Substitutions in a minibinder against a bacterial glutathione S-transferase

The target is a glutathione S-transferase from Pseudomonadota.

Target sequence: MIDLYYWPTGNGLKVGILLEELGVEYRLVPVNIREGQQKQADFQRISANGRIPAIVDYRPEVPLSLFESGAILNYLADSAGQFLPPAGTAERQKVQEWLFWQVGHITPYLSQLQLFKEKAPEPIAFALDLLNAEATRLYRVLEQRLAEVPYVAGEYSVADMAIFPWIQPQRQGQALADYPRIQAWRERIKARPAVQRAYAKGREVAAGERSLALQ

Starting binder sequence: MTEAEILDQAFDMMISVYNNLEESGGKSESDAEDNKSADTLLRIFELLEKEGDVAEAERLLKELQ

Computed backbone of the complex, before any changes:
Amino acid sequence: MIDLYYWPTGNGLKVGILLEELGVEYRLVPVNIREGQQKQADFQRISANGRIPAIVDYRPEVPLSLFESGAILNYLADSAGQFLPPAGTAERQKVQEWLFWQVGHITPYLSQLQLFKEKAPEPIAFALDLLNAEATRLYRVLEQRLAEVPYVAGEYSVADMAIFPWIQPQRQGQALADYPRIQAWRERIKARPAVQRAYAKGREVAAGERSLALQ
Amino acid sequence: MTEAEILDQAFDMMISVYNNLEESGGKSESDAEDNKSADTLLRIFELLEKEGDVAEAERLLKELQ
């Protein structure tokens, strides 16, 4: 059994998507960030950084707790032999470079843009100019890559699952009409039944409804 | 807008709101605004999934934009 400590944030949904794509048994354990539950000591024993997502995998003889969405994606995909090519291959490294690009550039810069744009007590022009320019640059990097391949590493992988929930053009100062390849890629991923199930479970958790993930 | 389009945009906005709330830790005055937005988004889902009121759901979505 895998416990997923979860709220439907961009990072939580990465792991929700992968678990639905794998079809493995898992249990959603809501960690309500609106109520500060991520700050409780019991959760922080699992996630030292105090953020969701985190897992406890009870399938090994010794249970494994793991935090960081990128590390969780690698672990689960590797253990299943799906959505991450074998270690030592060039294909593996293509997935890894886009996954690290997501966790190192997309998440931190887009979250900070949104924070300065929407929560600063007053506009800070230098920060907004810097972060808006970086958001545009990151969107252009993704658009150019998706002109070459249908998914960021060639075949659909954990790298796509990591990027997809973080592409929110309106709140990131971007017009999706400027990015036809990102638009087509988003439509392909949104059409996947596993992605639809992950998003539906996210809505249920947000509404205070228990997930059906305990199948 | 169709029901599916409203659901899709509302959920994208909810992800964005939850990213914000996690980043700030929920303690600023602007967290009250994000929490209000989260409640409105939950109301949109209820209107669509339980009441079938697409027009009111679309109206609320446009207020958030």
């Amino acid at each position: 059994m895998i416990d997923l400590y979860y709220w439907p944030t961009g990072n939580g949904l990465k792991v929700g998507i992968l678990l639905e794509e794998l079809g493995v048994e898992y249990r959603l354990v809501p960690v309500n960030i609106r109520e500060g539950q991520q700050k409780q000591a019991d959760f922080q024993r699992i996630s030292a950084n105090g953020r969701i997502p985190a897992i406890v995998d009870y399938r090994p003889e010794v249970p494994l707790s793991l935090f960081e969405s990128g590390a969780i994606l690698n672990y689960l995909a590797d253990s299943a032999g799906q959505f991450l090519p074998p270690a030592g291959t060039a294909e593996r490294q293509k997935v890894q470079e886009w996954l690290f690009w997501q966790v190192g550039h997309i998440t931190p810069y887009l979250s900070q843009l949104q924070l300065f744009k929407e929560k600063a007590p007053e506009p800070i022009a230098f920060a907004l100019d810097l972060l808006n320019a970086e958001a545009t640059r990151l969107y252009r990097v993704l658009e150019q890559r998706l002109a070459e391949v249908p998914y960021v590493a060639g075949e659909y992988s954990v790298a796509d699952m990591a990027i997809f929930p973080w592409i929110q053009p309106q709140r990131q100062g971007q017009a999706l009409a400027d990015y036809p390849r990102i638009q087509a890629w988003r439509e392909r991923i949104k059409a996947r039944p596993a992605v639809q199930r992950a998003y539906a479970k996210g809505r249920e958790v947000a509404a205070g409804e228990r997930s059906l993930a305990l199948q | 807008m169709t029901e599916a389009e409203i659901l899709d945009q509302a959920f994208d906005m909810m992800i964005s709101v939850y990213n914000n709330l996690e980043e700030s830790g929920g303690k600023s005055e602007s967290d009250a605004e994000d929490n209000k937005s989260a409640d409105t988004l939950l109301r949109i889902f209820e209107l669509l999934e339980k009441e079938g009121d697409v027009a009111e759901a679309e109206r609320l979505l446009k207020e958030l934009q």

All structures and binding outcomes here came from computation, and none was measured.

The first step changed binder Asn19 to Ser and Asp39 to Gln. Asn19 had hydrogen bonded to the backbone of target Gly10 and rested against Trp166, while Asp39 formed a salt bridge with target Arg34. The variant was expected to be a weaker binder than the start. Serine kept the hydrogen bond but lost Trp166, and neutral glutamine only grazed Arg34. Either loss could have been responsible.

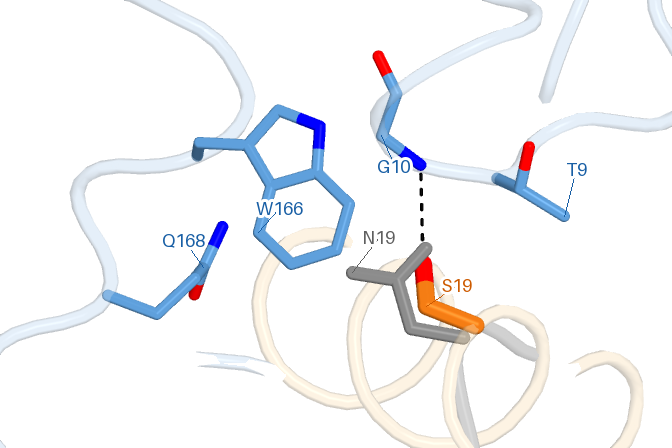
Asn19 to Ser, with the old side chain in gray, the new one in orange, and target Thr9, Gly10, Trp166 and Gln168 in blue. Only one of the repeated predictions is pictured each time, with dashes for its possible hydrogen bonds; the text counts only contacts that most of the models share.

Next, in the binder's first helix, Asp12 went to Gly and Leu21 to Met. Asp12 had paired with target Arg186, and Leu21 had brushed target Ile33, Arg34 and Lys119. The prediction was essentially unchanged, so the starting design stayed. Glycine gave up the salt bridge, while methionine settled against Arg34. Either both changes mattered little, or the extra packing offset the loss.

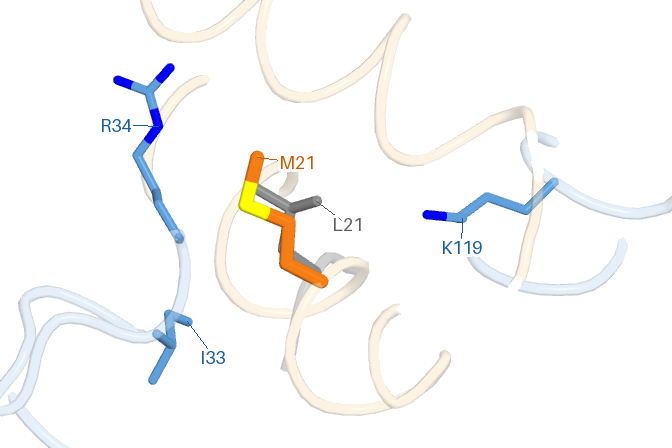
Leu21 to Met, with target Ile33, Arg34 and Lys119.

Step three changed binder Val17 to Asn and Glu22 to Thr. Val17 had made only glancing contact with target Gln114 and Arg171, whereas Glu22 lay against target Arg51 and Ile52 and hydrogen bonded to the Ile52 backbone. This pair came out behind in the prediction. Asn17 gained a hydrogen bond to Arg171, but Thr22 reached only Arg51. Both new residues are poorer helix formers, which may have added to the cost.

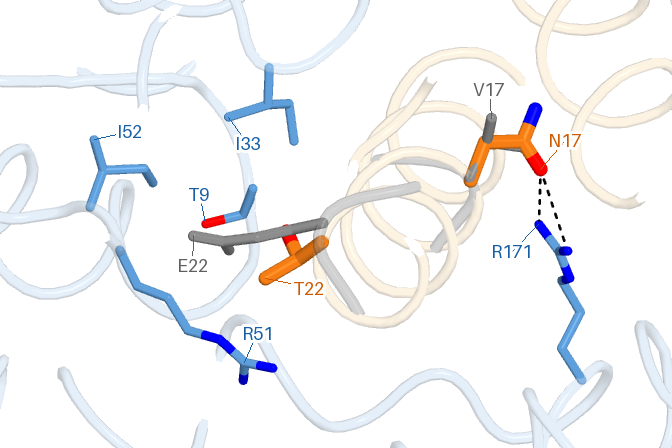
Glu22 to Thr and Val17 to Asn, with target Thr9, Ile33, Arg51, Ile52 and Arg171.

Binder Leu21 to Asp was then combined with Asn35 to Gln. Leu21 sat loosely near target Arg34, and Asn35, in the second helix, hydrogen bonded to that arginine through both backbone and side chain. The predicted effect was negative. Asp21 made a salt bridge to Arg34, but the longer Gln35 lost the hydrogen bonds, suggesting that a new charge pair could not replace the original fit around the arginine.

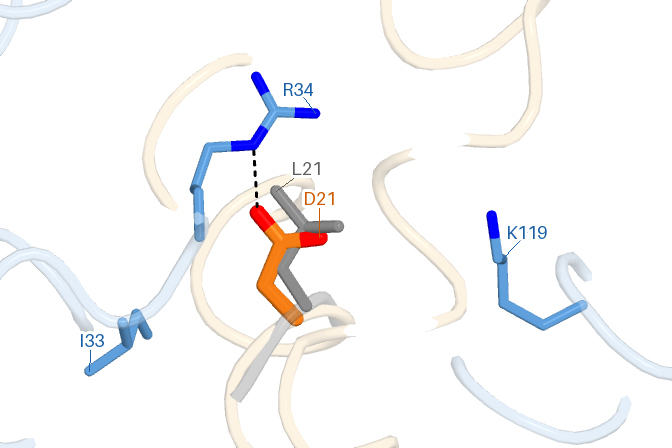
Leu21 to Asp, with target Ile33, Arg34 and Lys119.

Step five changed binder Asp8 to Tyr and Phe45 to Glu. Asp8 had formed a salt bridge with target Lys190, and Phe45 had lain against target Arg203. The variant came out far behind in the prediction, and could not be placed on the target with any confidence. With no reliable contacts to read, the cause remained open, though the pair removed both a favorable charge and a large hydrophobic side chain.

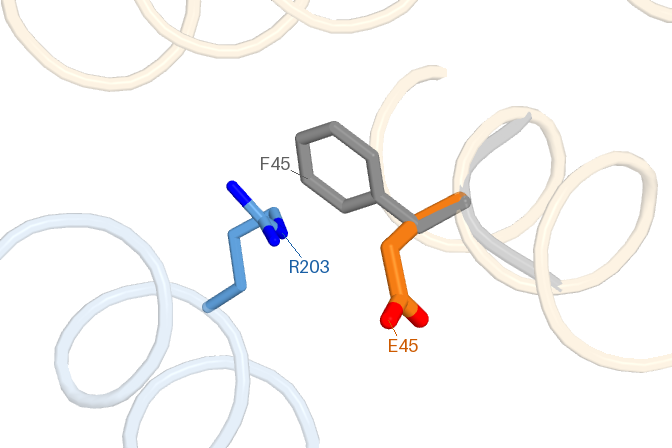
Phe45 to Glu near target Arg203, with the variant overlaid on the earlier design's pose.

Still on the starting design, Tyr18 went to His and Glu23 to Ala. Tyr18 had contacted target Trp7, Pro8, Thr9, Arg34 and Ala206. Glu23 had a salt bridge to target Arg51, a hydrogen bond to Gln112 and contact with Ser111. The result was expected to be a stronger binder and became the best design so far. His18 kept most of the packing and added hydrogen bonds to Trp7 and the Pro8 backbone, while Ala23 gave up the glutamate's interactions. The smaller polar ring plausibly suited this target loop better, although helix-favoring alanine may also have helped.

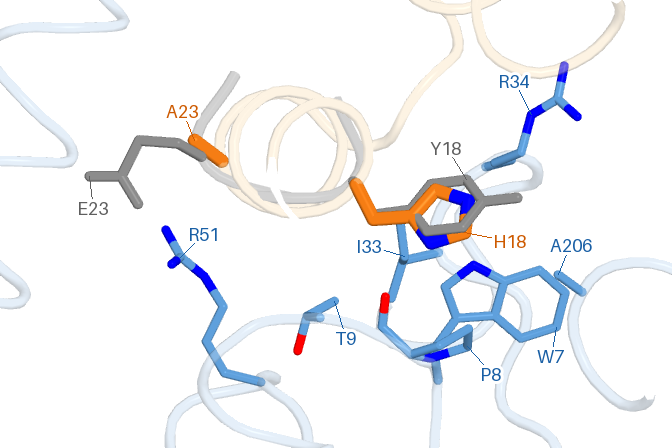
Tyr18 to His and Glu23 to Ala, with target Trp7, Pro8, Thr9, Ile33, Arg34, Arg51 and Ala206.

On that new background, step seven changed Ser16 to Tyr and Ala38 to Val. Ser16 had hydrogen bonded to target Gln114 and Arg171, and Ala38 had touched target Arg34. The predicted effect was positive, and both substitutions were carried forward in the new best design so far. Tyr16 lay against Gln114, Glu118 and Arg171 and hydrogen bonded to Glu118, while Val38 stayed on Arg34. The likely gain was a broad ring covering the stems of long polar side chains, but valine's share was not separated out.

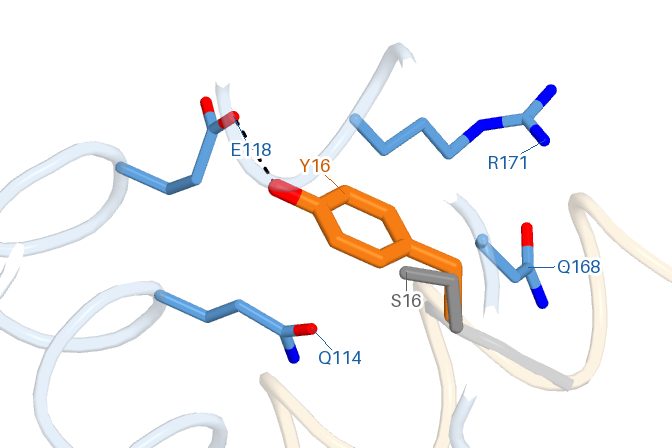
Ser16 to Tyr, with target Gln114, Glu118, Gln168 and Arg171.

The same binder positions changed again, Tyr16 to His and Val38 to Gln, replacing the ring on target Gln114, Glu118 and Arg171 and the valine on target Arg34. This variant was expected to be a much weaker binder than the best design so far. His16 reached the same partners and even added a hydrogen bond to Gln114, and Gln38 still met Arg34, so the local contacts did not explain the drop. Farther off, binder Asp12 lost links it had by then acquired to target Lys190 and Tyr199, perhaps reflecting a shifted helix.

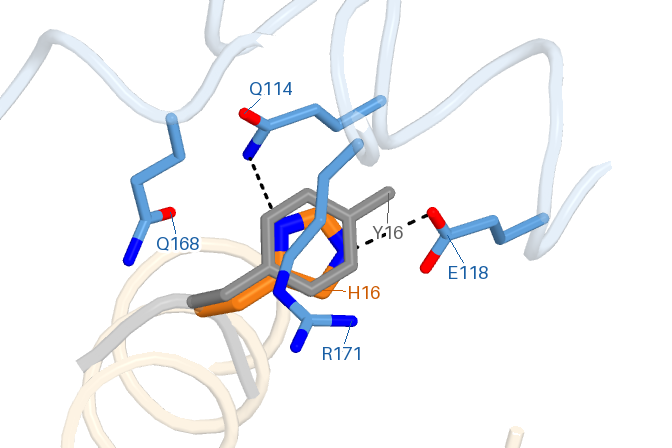
Tyr16 to His, with target Gln114, Glu118, Gln168 and Arg171.

Step nine took binder Leu21 to Phe and Asp39 to Glu. Leu21 had only skimmed target Arg34 and Lys119, and Asp39 had its salt bridge to Arg34. The predicted effect was strongly negative. Phe21 packed against target Ile33 and Arg34, and Glu39 kept the bridge, yet binder Ile15 lost target Pro8 and Asp12 lost Lys190 and Tyr199. Extra bulk around Arg34 may have pushed the binder out of position.

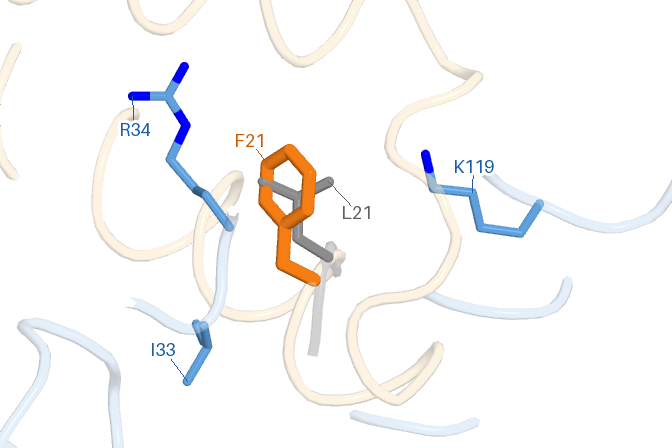
Leu21 to Phe, with target Ile33, Arg34 and Lys119.

Then came binder Leu7 to Tyr and His18 to Met. Leu7 had rested on target Arg203, and His18 had hydrogen bonded to target Trp7 and Pro8. The design came out behind in the prediction. Tyr7 hydrogen bonded to Arg203, but Met18 offered only packing, and binder Phe11 lost target Pro8, Leu13 and Gly202. This fitted a role for histidine's hydrogen bonds, although Tyr7 could also have disturbed nearby Phe11.

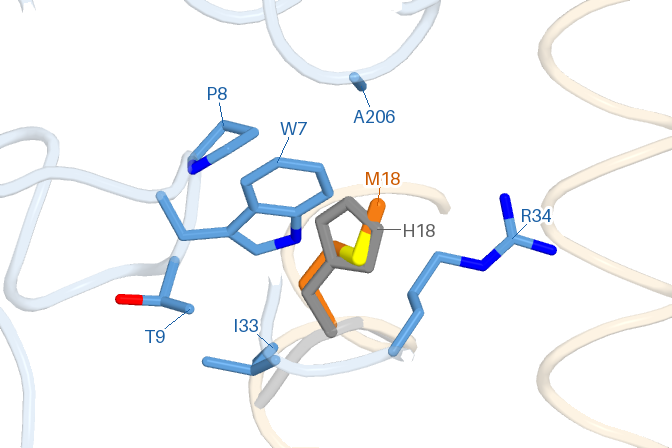
His18 to Met, with target Trp7, Pro8, Thr9, Ile33, Arg34 and Ala206.

Step eleven changed binder Asn20 to Phe and Asn35 to Phe. Asn20 had hydrogen bonded to target Gln114 and touched Lys119, and Asn35 had hydrogen bonded to target Arg34. A much weaker binder was expected. Phe20 lay against target Leu115, Glu118 and Lys119, and Phe35 against Arg34, but the hydrogen bonds were gone, as were the salt bridges of binder Asp12. These polar spots probably suited small amides better than large greasy rings.

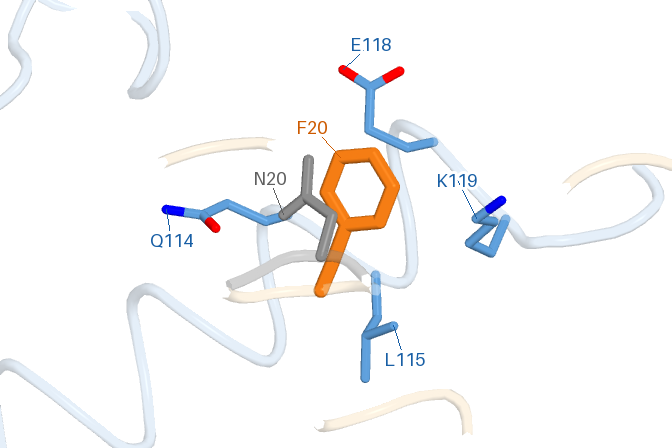
Asn20 to Phe, with target Gln114, Leu115, Glu118 and Lys119.

In the binder's second helix, Leu42 went to Pro and Glu46 to Lys. Leu42 had covered target Ala206 and Ala207, while Glu46 had no consistent partner. The pair came out far behind in the prediction. Pro42 still touched both alanines and Lys46 reached Ala207, but binder Asp12 swapped target Arg186 and Lys190 for Arg171. Proline lacks the backbone hydrogen a helix needs, so distortion was a likely cause, and the added positive charge may not have suited this basic surface.

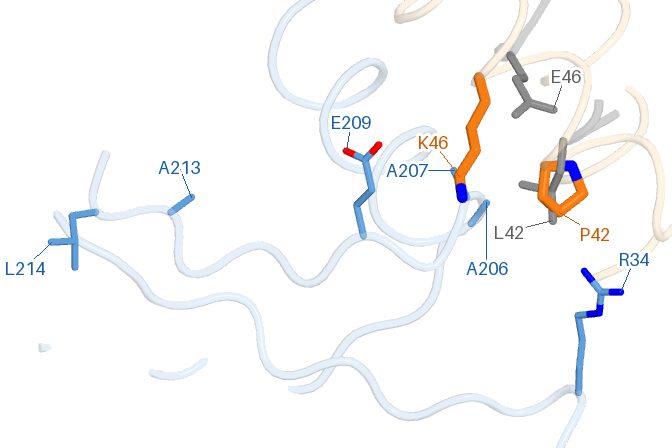
Leu42 to Pro and Glu46 to Lys, with target Arg34, Ala206, Ala207, Glu209, Ala213 and Leu214.

Step thirteen changed binder Tyr16 to Asn and Lys50 to Ile. Tyr16 had spanned target Gln114, Glu118 and Arg171, whereas Lys50 had no lasting contact in the best design so far. The predicted effect was negative. Asn16 hydrogen bonded to Gln114 and touched Arg171 but lost Glu118, and Ile50 found no partner. This pointed toward position 16, where neither asparagine nor histidine seemed to replace tyrosine's larger surface.

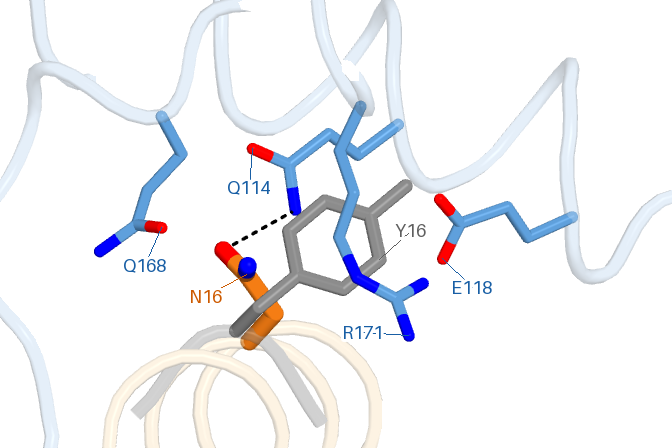
Tyr16 to Asn, with target Gln114, Glu118, Gln168 and Arg171.

Binder Ser24 to Ala was tried with Glu49 to Asp. Ser24 had lightly touched target Leu115 and Lys119, and Glu49 had formed a salt bridge with target Arg203. The variant came out about level in the prediction and was not kept. Ala24 packed against Lys119, while the shorter Asp49 no longer held Arg203. That bridge was perhaps dispensable, or the alanine made up for it.

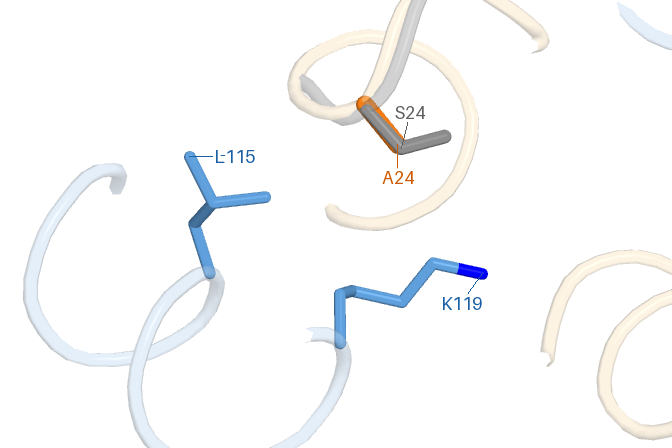
Ser24 to Ala, with target Leu115 and Lys119.

Step fifteen changed binder Met14 to Leu and Asp31 to Phe. Met14 had reached target Ala206, and Asp31 had paired with target Lys119. This design was expected to be a weaker binder. The shorter, branched leucine hardly met Ala206, and Phe31 lost the salt bridge for only a glancing contact with target Arg34. Each substitution gave up an interaction, so both may have contributed.

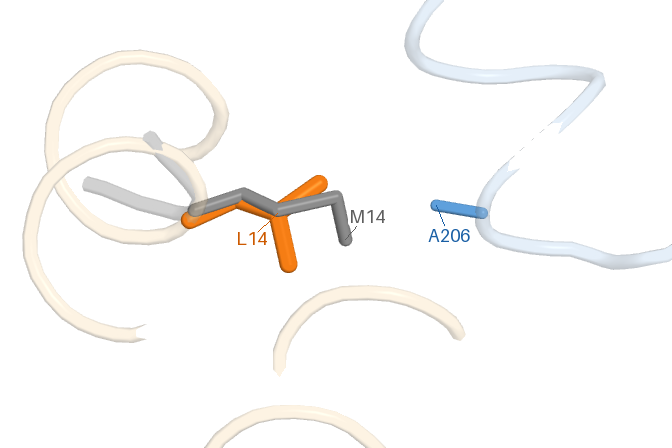
Met14 to Leu, with target Ala206.

Next, binder Leu21 went to Arg and Leu42 to Ala. Leu21 had been only loosely in touch with target Arg34 and Lys119, and Leu42 had lain over target Ala206 and Ala207. The predicted effect was large and negative. Arg21 packed on Arg34 and hydrogen bonded to its backbone, while Ala42 retained only Ala207. Lost hydrophobic cover and a positive charge beside target cations were both plausible causes.

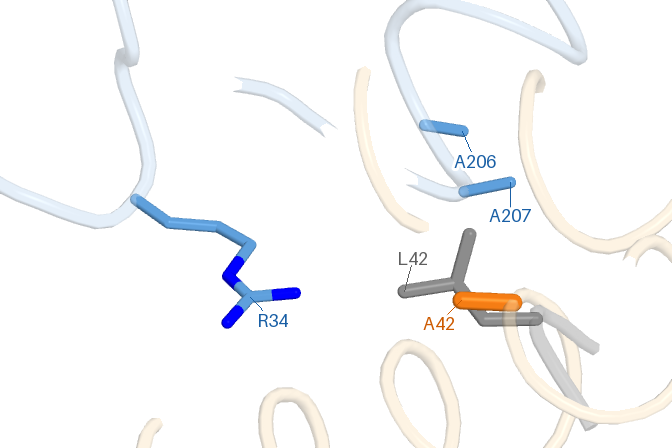
Leu42 to Ala, with target Arg34, Ala206 and Ala207.

Step seventeen changed binder Phe11 to Pro and Lys50 to Asn. Phe11 had nestled among target Pro8, Leu13, Tyr199, Gly202 and Arg203, while Lys50 had no regular partner. The variant came out behind in the prediction. Pro11 only grazed Tyr199 and Arg203, and Asn50 stayed out of steady contact. Emptying that pocket and putting proline in the first helix were the likeliest reasons.

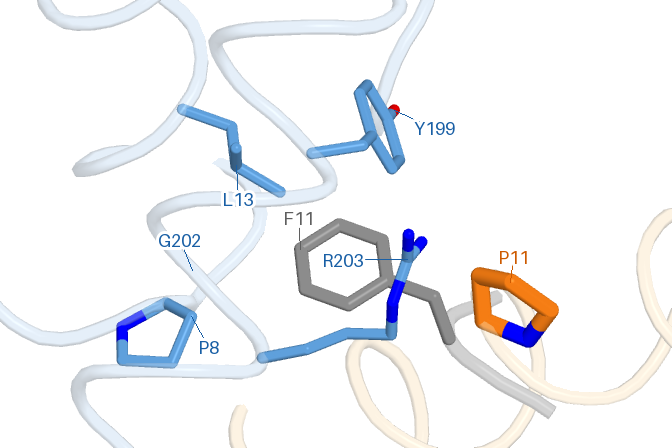
Phe11 to Pro, with target Pro8, Leu13, Tyr199, Gly202 and Arg203.

The best design overall was the one from step seven, carrying Ser16 to Tyr, Tyr18 to His, Glu23 to Ala and Ala38 to Val. It was expected to be a stronger binder than the start, and its interface was modelled with confidence.

Final binder sequence: MTEAEILDQAFDMMIYVHNNLEASGGKSESDAEDNKSVDTLLRIFELLEKEGDVAEAERLLKELQ

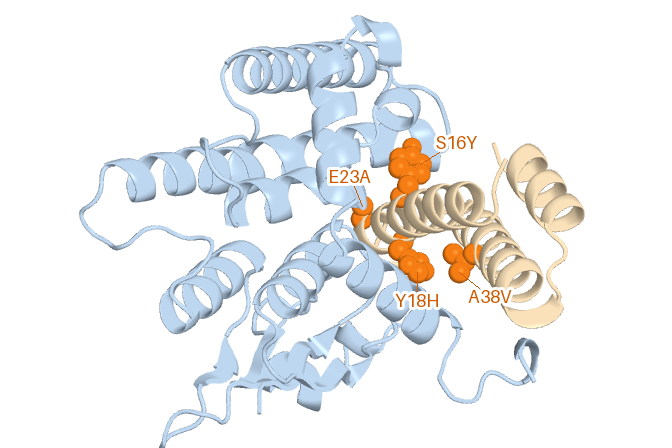
The final complex, with the target in pale blue, the binder in pale orange and the side chains that differ from the start as orange spheres.

Since every step changed a pair of residues, the preferences at single positions remained inferences. The predictions favored a first helix with hydrophobic Phe11 in the pocket by target Leu13 and Tyr199, Ile15 on the target's Pro8 and Thr9, and long, flexible Met14 reaching Ala206. They favored Tyr16 as a large ring with a polar tip across target Gln114, Glu118 and Arg171, and His18 as a compact hydrogen-bonding ring at target Trp7 and Pro8. Small amides suited binder positions 19 and 20, and alanine was enough at 23.

On the second helix, the predictions favored Asn35, Val38 and Asp39 around target Arg34, acidic Asp31 at target Lys119, and hydrophobic Leu42 and Phe45 against the target helix bearing Arg203, Ala206 and Ala207. Binder Asp12 often lost partners in poorer variants, but its replacement was tolerated early on, so it may mainly have signalled how the helix sat. The predictions argued against prolines in either helix, aromatic rings in place of hydrogen-bonding or acidic residues, and charge or a bulky ring at binder position 21, where gaining contact with target Arg34 never came with a better design.